# Nanobody designs against a Ner family transcriptional regulator

The target was a Ner family transcriptional regulator from Hyphomicrobiales.

Target sequence: MARKRWDRFTIKAEVHRRKSTLTKIATDAKLDPSACRSALIRRHFAGEKALAAFLGLEPADLWPDRYETPSSGTQDSACRTGATSQNVHGRPDMGAAA

Starting nanobody, numbered sequentially along the chain: EVQLVESGGGVVQPGGSLRLSCVASRITENIAIMAWYRQTPGNQRDWLATILANDNTNYADSVKGRFTVSRDNAKNTVYLQMNSLRPEDTALYYCRDYYNSYWGQGTLVTVSS

All structures and binding outcomes described here were computed, not measured.

## The CDR2 and CDR3 contacts

The first design, N54K/Y98E, changed binder N54, which hydrogen-bonded to target D28, and binder Y98, which lay against target A52 and A53 and hydrogen-bonded to the L57 backbone. The result was a large loss in predicted affinity relative to the starting nanobody. No reliable binding mode emerged. Replacing a ring with a carboxylate beside target alanines and the acidic E58 was plausibly costly, although the mutations were not tested separately.

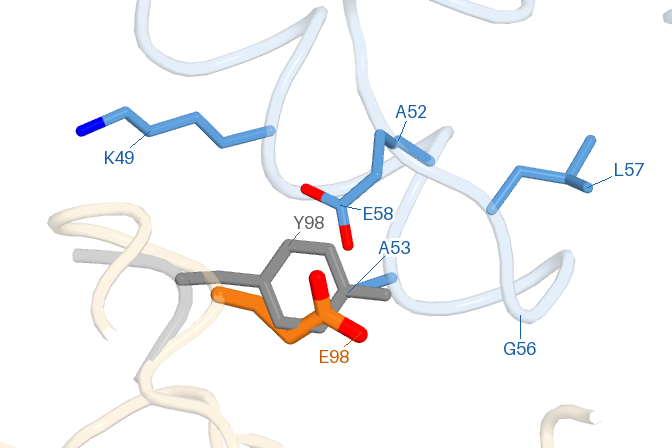
Y98E superposed on the earlier pose near target K49, A52, A53 and E58, with the old side chain gray, the new one orange and target residues blue. These views use one predicted model apiece and draw its polar contacts as dashes; only those that persist from model to model count as bonds in the text.

Next came T50Y/N54S. Binder T50 rested on target A53 and hydrogen-bonded to its backbone, while binder N54 engaged target D28. The pair was predicted to hurt binding severely, and the nanobody could not be placed with confidence. Tyrosine may have been too large for a position so close to the target helix.

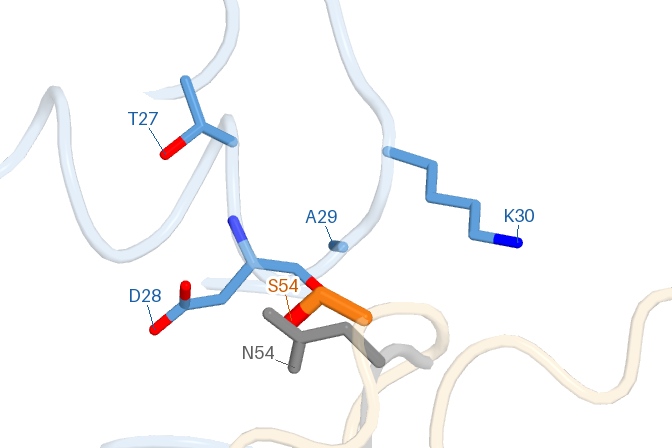
N54S with target T27, D28, A29 and K30.

Y59T/S101N altered binder Y59, which had no stable target contact, and binder S101, which only grazed target K49. Benchmarked against the starting nanobody, it ranked higher for predicted binding and became the running best. The pose shifted, and the backbone of binder T59 hydrogen-bonded to target R18, while N101 made no lasting contact. Binder A32, W47 and T50 gained packing on target A29, L55 and F54, respectively, although some contacts with target M1, D28 and K30 disappeared. The benefit probably came from this reseating and could not be assigned to either mutation.

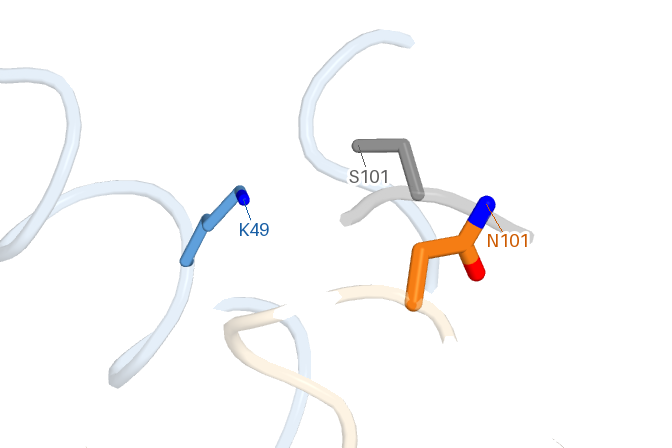
S101N beside target K49.

In L52Y/Y99W, the original binder L52 packed against target I25 and D28, and binder Y99 lay on target A46 and K49, with a backbone hydrogen bond to K49. Predicted affinity fell. W99 reproduced the old contacts, and Y52 reached further, touching target A29, A50 and F54 and hydrogen-bonding to the backbones of the last two. However, the pose moved, and binder A32 and I33 left target A29 while binder W47 left target L55. The added bulk may have gained local contacts at the expense of the surrounding fit.

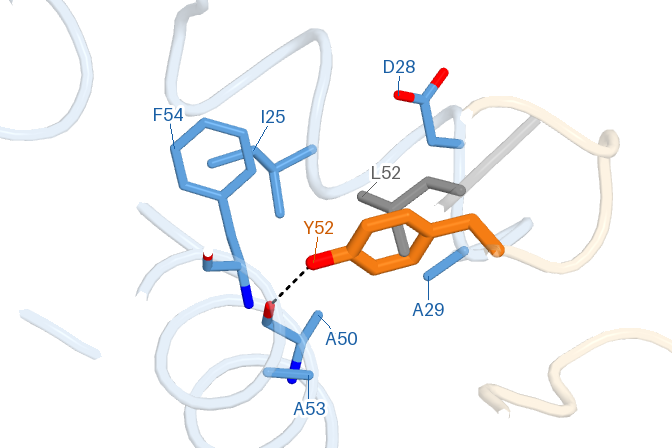
L52Y among target I25, D28, A29, A50, A53 and F54.

## The polar contacts and their neighbors

The N58L/R96K design changed both flanks of the interface. Binder N58 packed on target R18 and F54, hydrogen-bonding to R18 and the F54 backbone, and binder R96 formed a salt bridge with target E58. These mutations were expected to weaken binding greatly. K96 kept the salt bridge, but L58 retained only the F54 packing, and the shifted pose lost packing at binder A32, W47 and T50. Leucine's inability to replace the amide's hydrogen bonds was a likely cause, though a cost from lysine was not excluded.

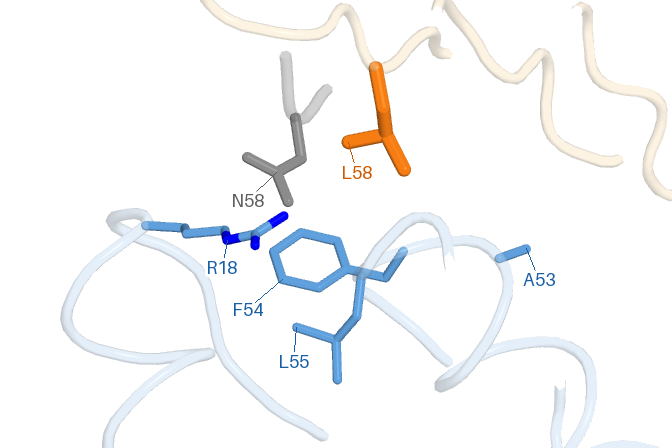
N58L with target R18, A53, F54 and L55.

N58D/Y98L again replaced the amide facing target R18 and F54, together with binder Y98, which now lay across target K49, A52 and A53 and hydrogen-bonded to L57 and E58. Against the running best, it ranked far lower for predicted binding and gave no dependable pose. Aspartate could in principle pair with target R18 but cannot donate a hydrogen bond to a backbone carbonyl, and leucine lacks tyrosine's flat face and hydroxyl. Either deficit could have mattered.

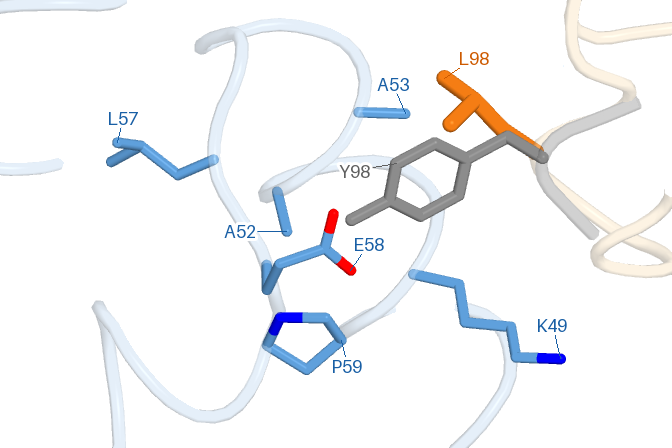
Y98L superposed on the earlier pose near target K49, A52, A53 and L57 to P59.

Y98G/Y99D removed the adjacent CDR3 rings, which together covered target A46, K49, A52 and A53. Predicted affinity dropped sharply, and the complex had no well-defined arrangement. Glycine presumably left the alanine surface uncovered and loosened the loop, while the separate effect of aspartate remained unknown.

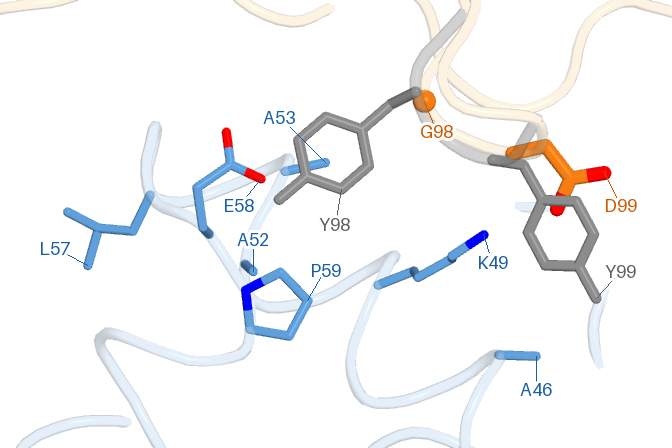
Y98G/Y99D superposed on the earlier pose near target A46, K49, A52, A53 and E58.

The next design was L52Q/N56W. Binder L52 touched target I25 and D28, and binder N56 hydrogen-bonded to target S20 and D28 while packing on K24. The change was predicted to be very damaging to binding, with no convincing pose. Glutamine probably suited the nonpolar I25 poorly, and tryptophan was unlikely to reproduce the small amide's bridge between S20 and D28.

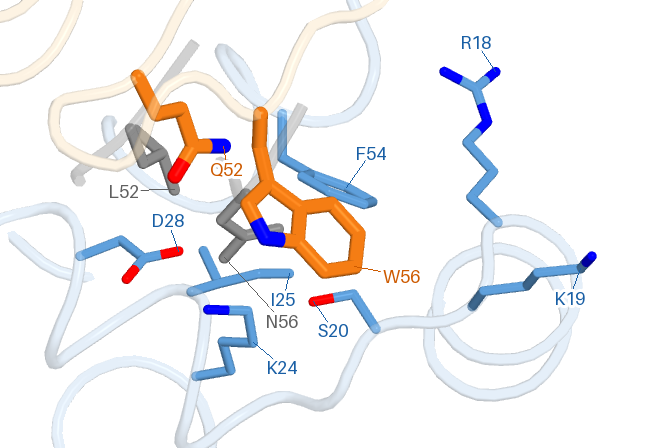
L52Q/N56W with target S20, K24, I25, D28 and F54.

N58A/R96M targeted the binder's hydrogen bonds to target R18 and F54 and its salt bridge to target E58. This variant fell far below the running best in predicted binding, and its placement was uncertain. Neither new side chain could sustain those polar interactions, suggesting that at least one flank depended on them.

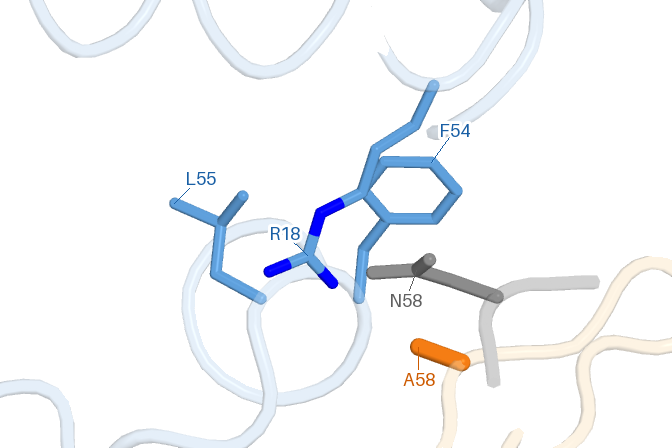
N58A near target R18, F54 and L55.

## The nonpolar patches

I33M/L52W enlarged the reach of binder I33, which sat on target A29 and A50, and binder L52, which sat on target I25 and D28. A large loss in predicted affinity followed. M33 additionally touched target K49, and W52 spread onto target A29, A50, A53 and F54. Yet the pose shifted, and binder A32, W47 and T50 lost packing on target A29, L55 and A53, respectively. As with Y52, a large ring may have displaced its neighbors.

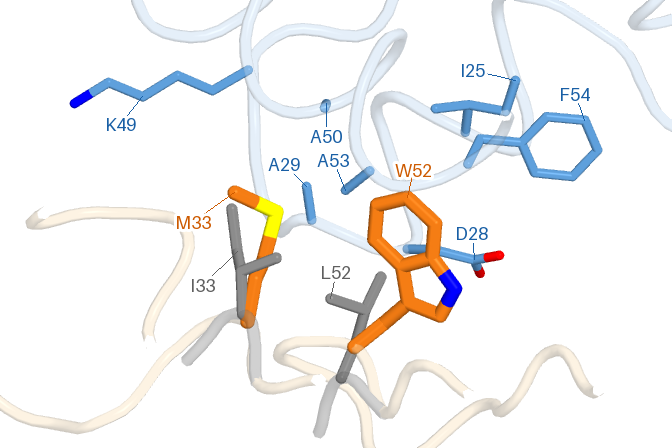
I33M/L52W, with the old binder superposed on the new pose, among target I25, A29, K49, A50 and F54.

Y98W/Y99K returned to the CDR3 tyrosines, of which Y98 covered target K49, A52 and A53 and hydrogen-bonded to L57 and E58, while Y99 covered target A46 and K49. The pair was predicted to help binding and was carried forward. In a shifted pose, W98 gave up the tyrosine's hydrogen bonds but extended its packing to target E58 and P59 and made a backbone hydrogen bond to K49. K99 kept only its backbone bond to target K49. The broader ring at 98 plausibly outweighed the packing lost at 99, although neither mutation was isolated.

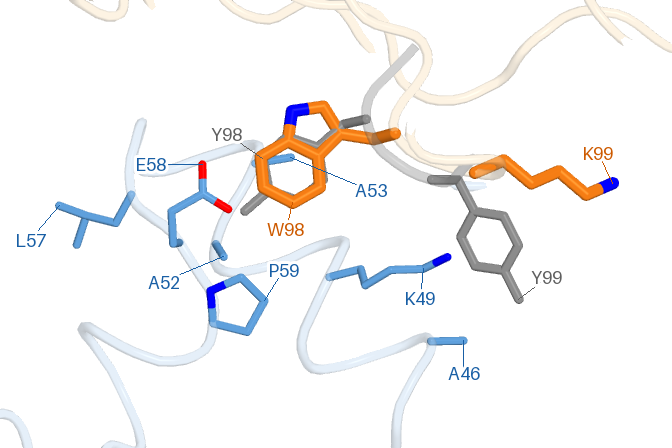
Y98W/Y99K with target A46, K49, A52, A53, E58 and P59.

In T50R/L52D, charges replaced binder T50, which contacted target A53 and F54, and binder L52, which contacted target I25 and D28. The variant ranked far behind the running best for predicted binding and adopted no reliable pose. Burying charges on this largely nonpolar surface was probably unfavorable, and D52 may also have repelled target D28.

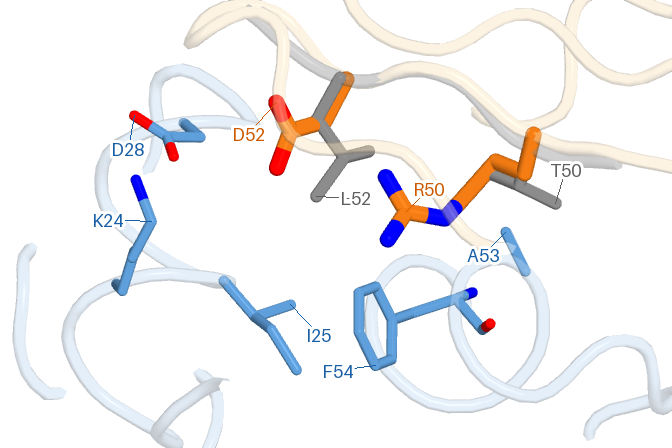
T50R/L52D superposed on the earlier pose near target K24, I25, D28, A53 and F54.

## The interface rim and CDR3

N54L/R96E altered binder N54, hydrogen-bonded to target D28, and binder R96, paired with target E58. Predicted affinity declined steeply, and no trustworthy complex was obtained. Charge reversal was the likelier cause, since it would turn attraction to target E58 into repulsion.

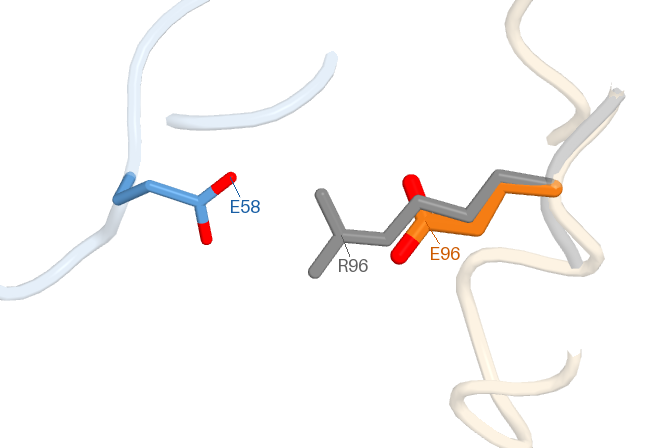
R96E superposed on the earlier pose beside target E58.

N58D/W98I changed binder N58, which lay against target R18 and F54, and binder W98, which spanned target K49, A52, A53, E58 and P59. The design was expected to bind much more weakly, and its pose was unresolved. As in N58D/Y98L, the loss of a hydrogen-bond donor could not be separated from the loss of an aromatic ring.

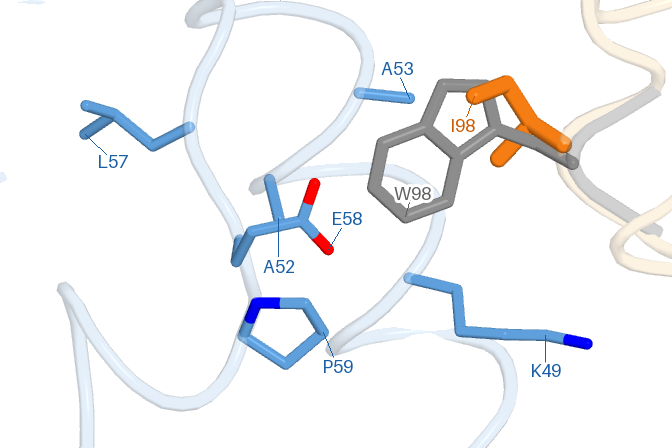
W98I superposed on the earlier pose near target K49, A52, A53 and L57 to P59.

I33L/N54Y replaced binder I33, on target A29 and A50, and binder N54, bonded to target D28. It ranked about level with the running best for predicted binding and was not retained. L33 packed on target A50 and A53, while Y54 lay against target D28 and hydrogen-bonded to K30. Binder L52 picked up target A29, and binder N56 lost K24. These exchanges appeared to balance, suggesting some tolerance at both positions.

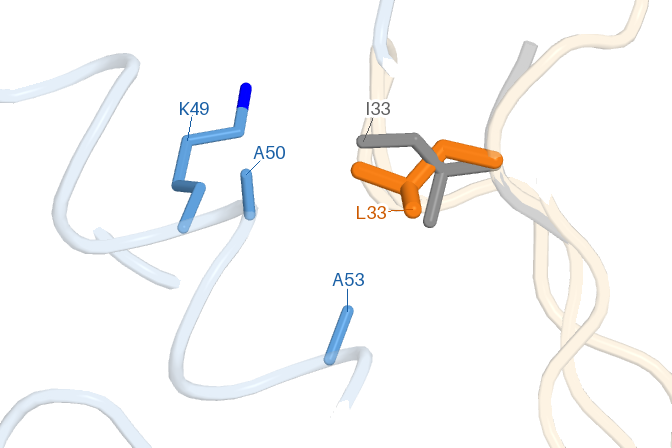
I33L, with the old binder superposed on the new pose, near target K49, A50 and A53.

N54S/Y102Q changed the same D28-bonded asparagine and binder Y102, which had no persistent target contact. Predicted affinity rose, and both mutations were kept. Neither new residue touched the target consistently, but the pose shifted so that binder L52 packed on target F54 and binder D55 formed a salt bridge with target K24. Binder D55 also approached the like-charged target D28, to which binder A53 lost a backbone hydrogen bond. The benefit appeared indirect, and the contacts did not show which mutation produced it. Tolerance of S54 here pointed to T50Y as the likelier problem in the earlier pair.

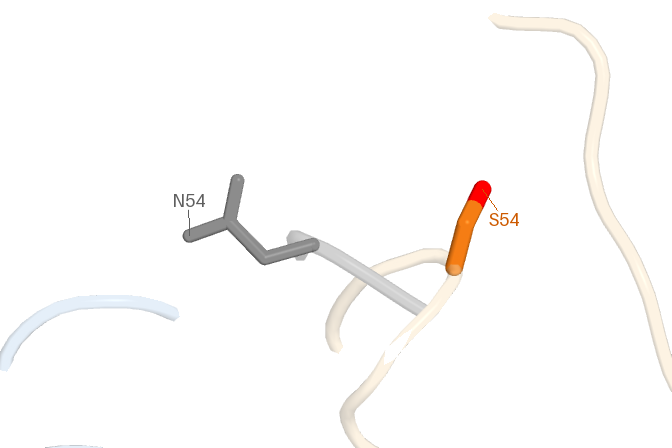
N54S, with the old binder superposed on the new pose and no target residue near enough to be drawn.

## The overall interface

The best design carried N54S/Y59T/Y98W/Y99K/S101N/Y102Q. It had a confidently modelled interface and ranked far above the starting nanobody for predicted binding.

Final sequence: EVQLVESGGGVVQPGGSLRLSCVASRITENIAIMAWYRQTPGNQRDWLATILASDNTNTADSVKGRFTVSRDNAKNTVYLQMNSLRPEDTALYYCRDWKNNQWGQGTLVTVSS

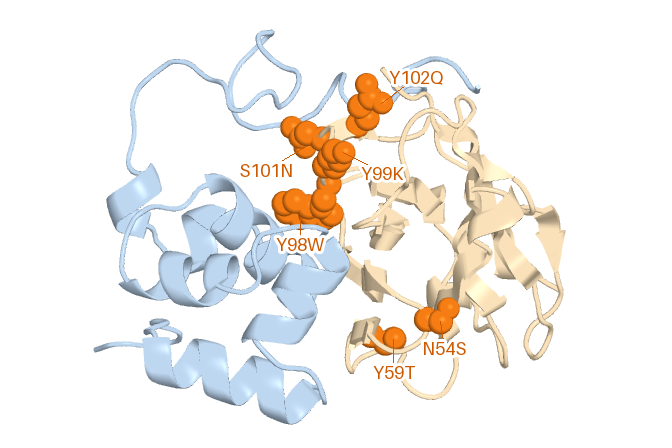
The final complex, with the target pale blue, the binder pale orange and side chains differing from the start as orange spheres.

Because mutations came in pairs, preferences at single positions remain inferences. The predictions favor a compact center, with isoleucine or leucine at binder 33, threonine at 50 and leucine at 52 covering target I25, A29, A50, A53 and F54, and with binder W47 on target L55 and G56. They also favor an aromatic residue at binder 98, with tryptophan in the best design reaching from target A53 to P59.

Around this center, the predictions favor binder N56 bonded to target S20 and D28, binder N58 bonded to target R18 and the F54 backbone, and binder R96 paired with target E58. Salt bridges from binder D55 and D61 to target K24 and R18, respectively, completed the final model. Binder positions 54 and 99 appear more permissive, the latter holding target K49 through its backbone. The changes to avoid are large rings or charges at binder 50 and 52, a polar residue at 52, replacement of the amides at 56 and 58, loss of the ring at 98, and acidic residues facing target E58.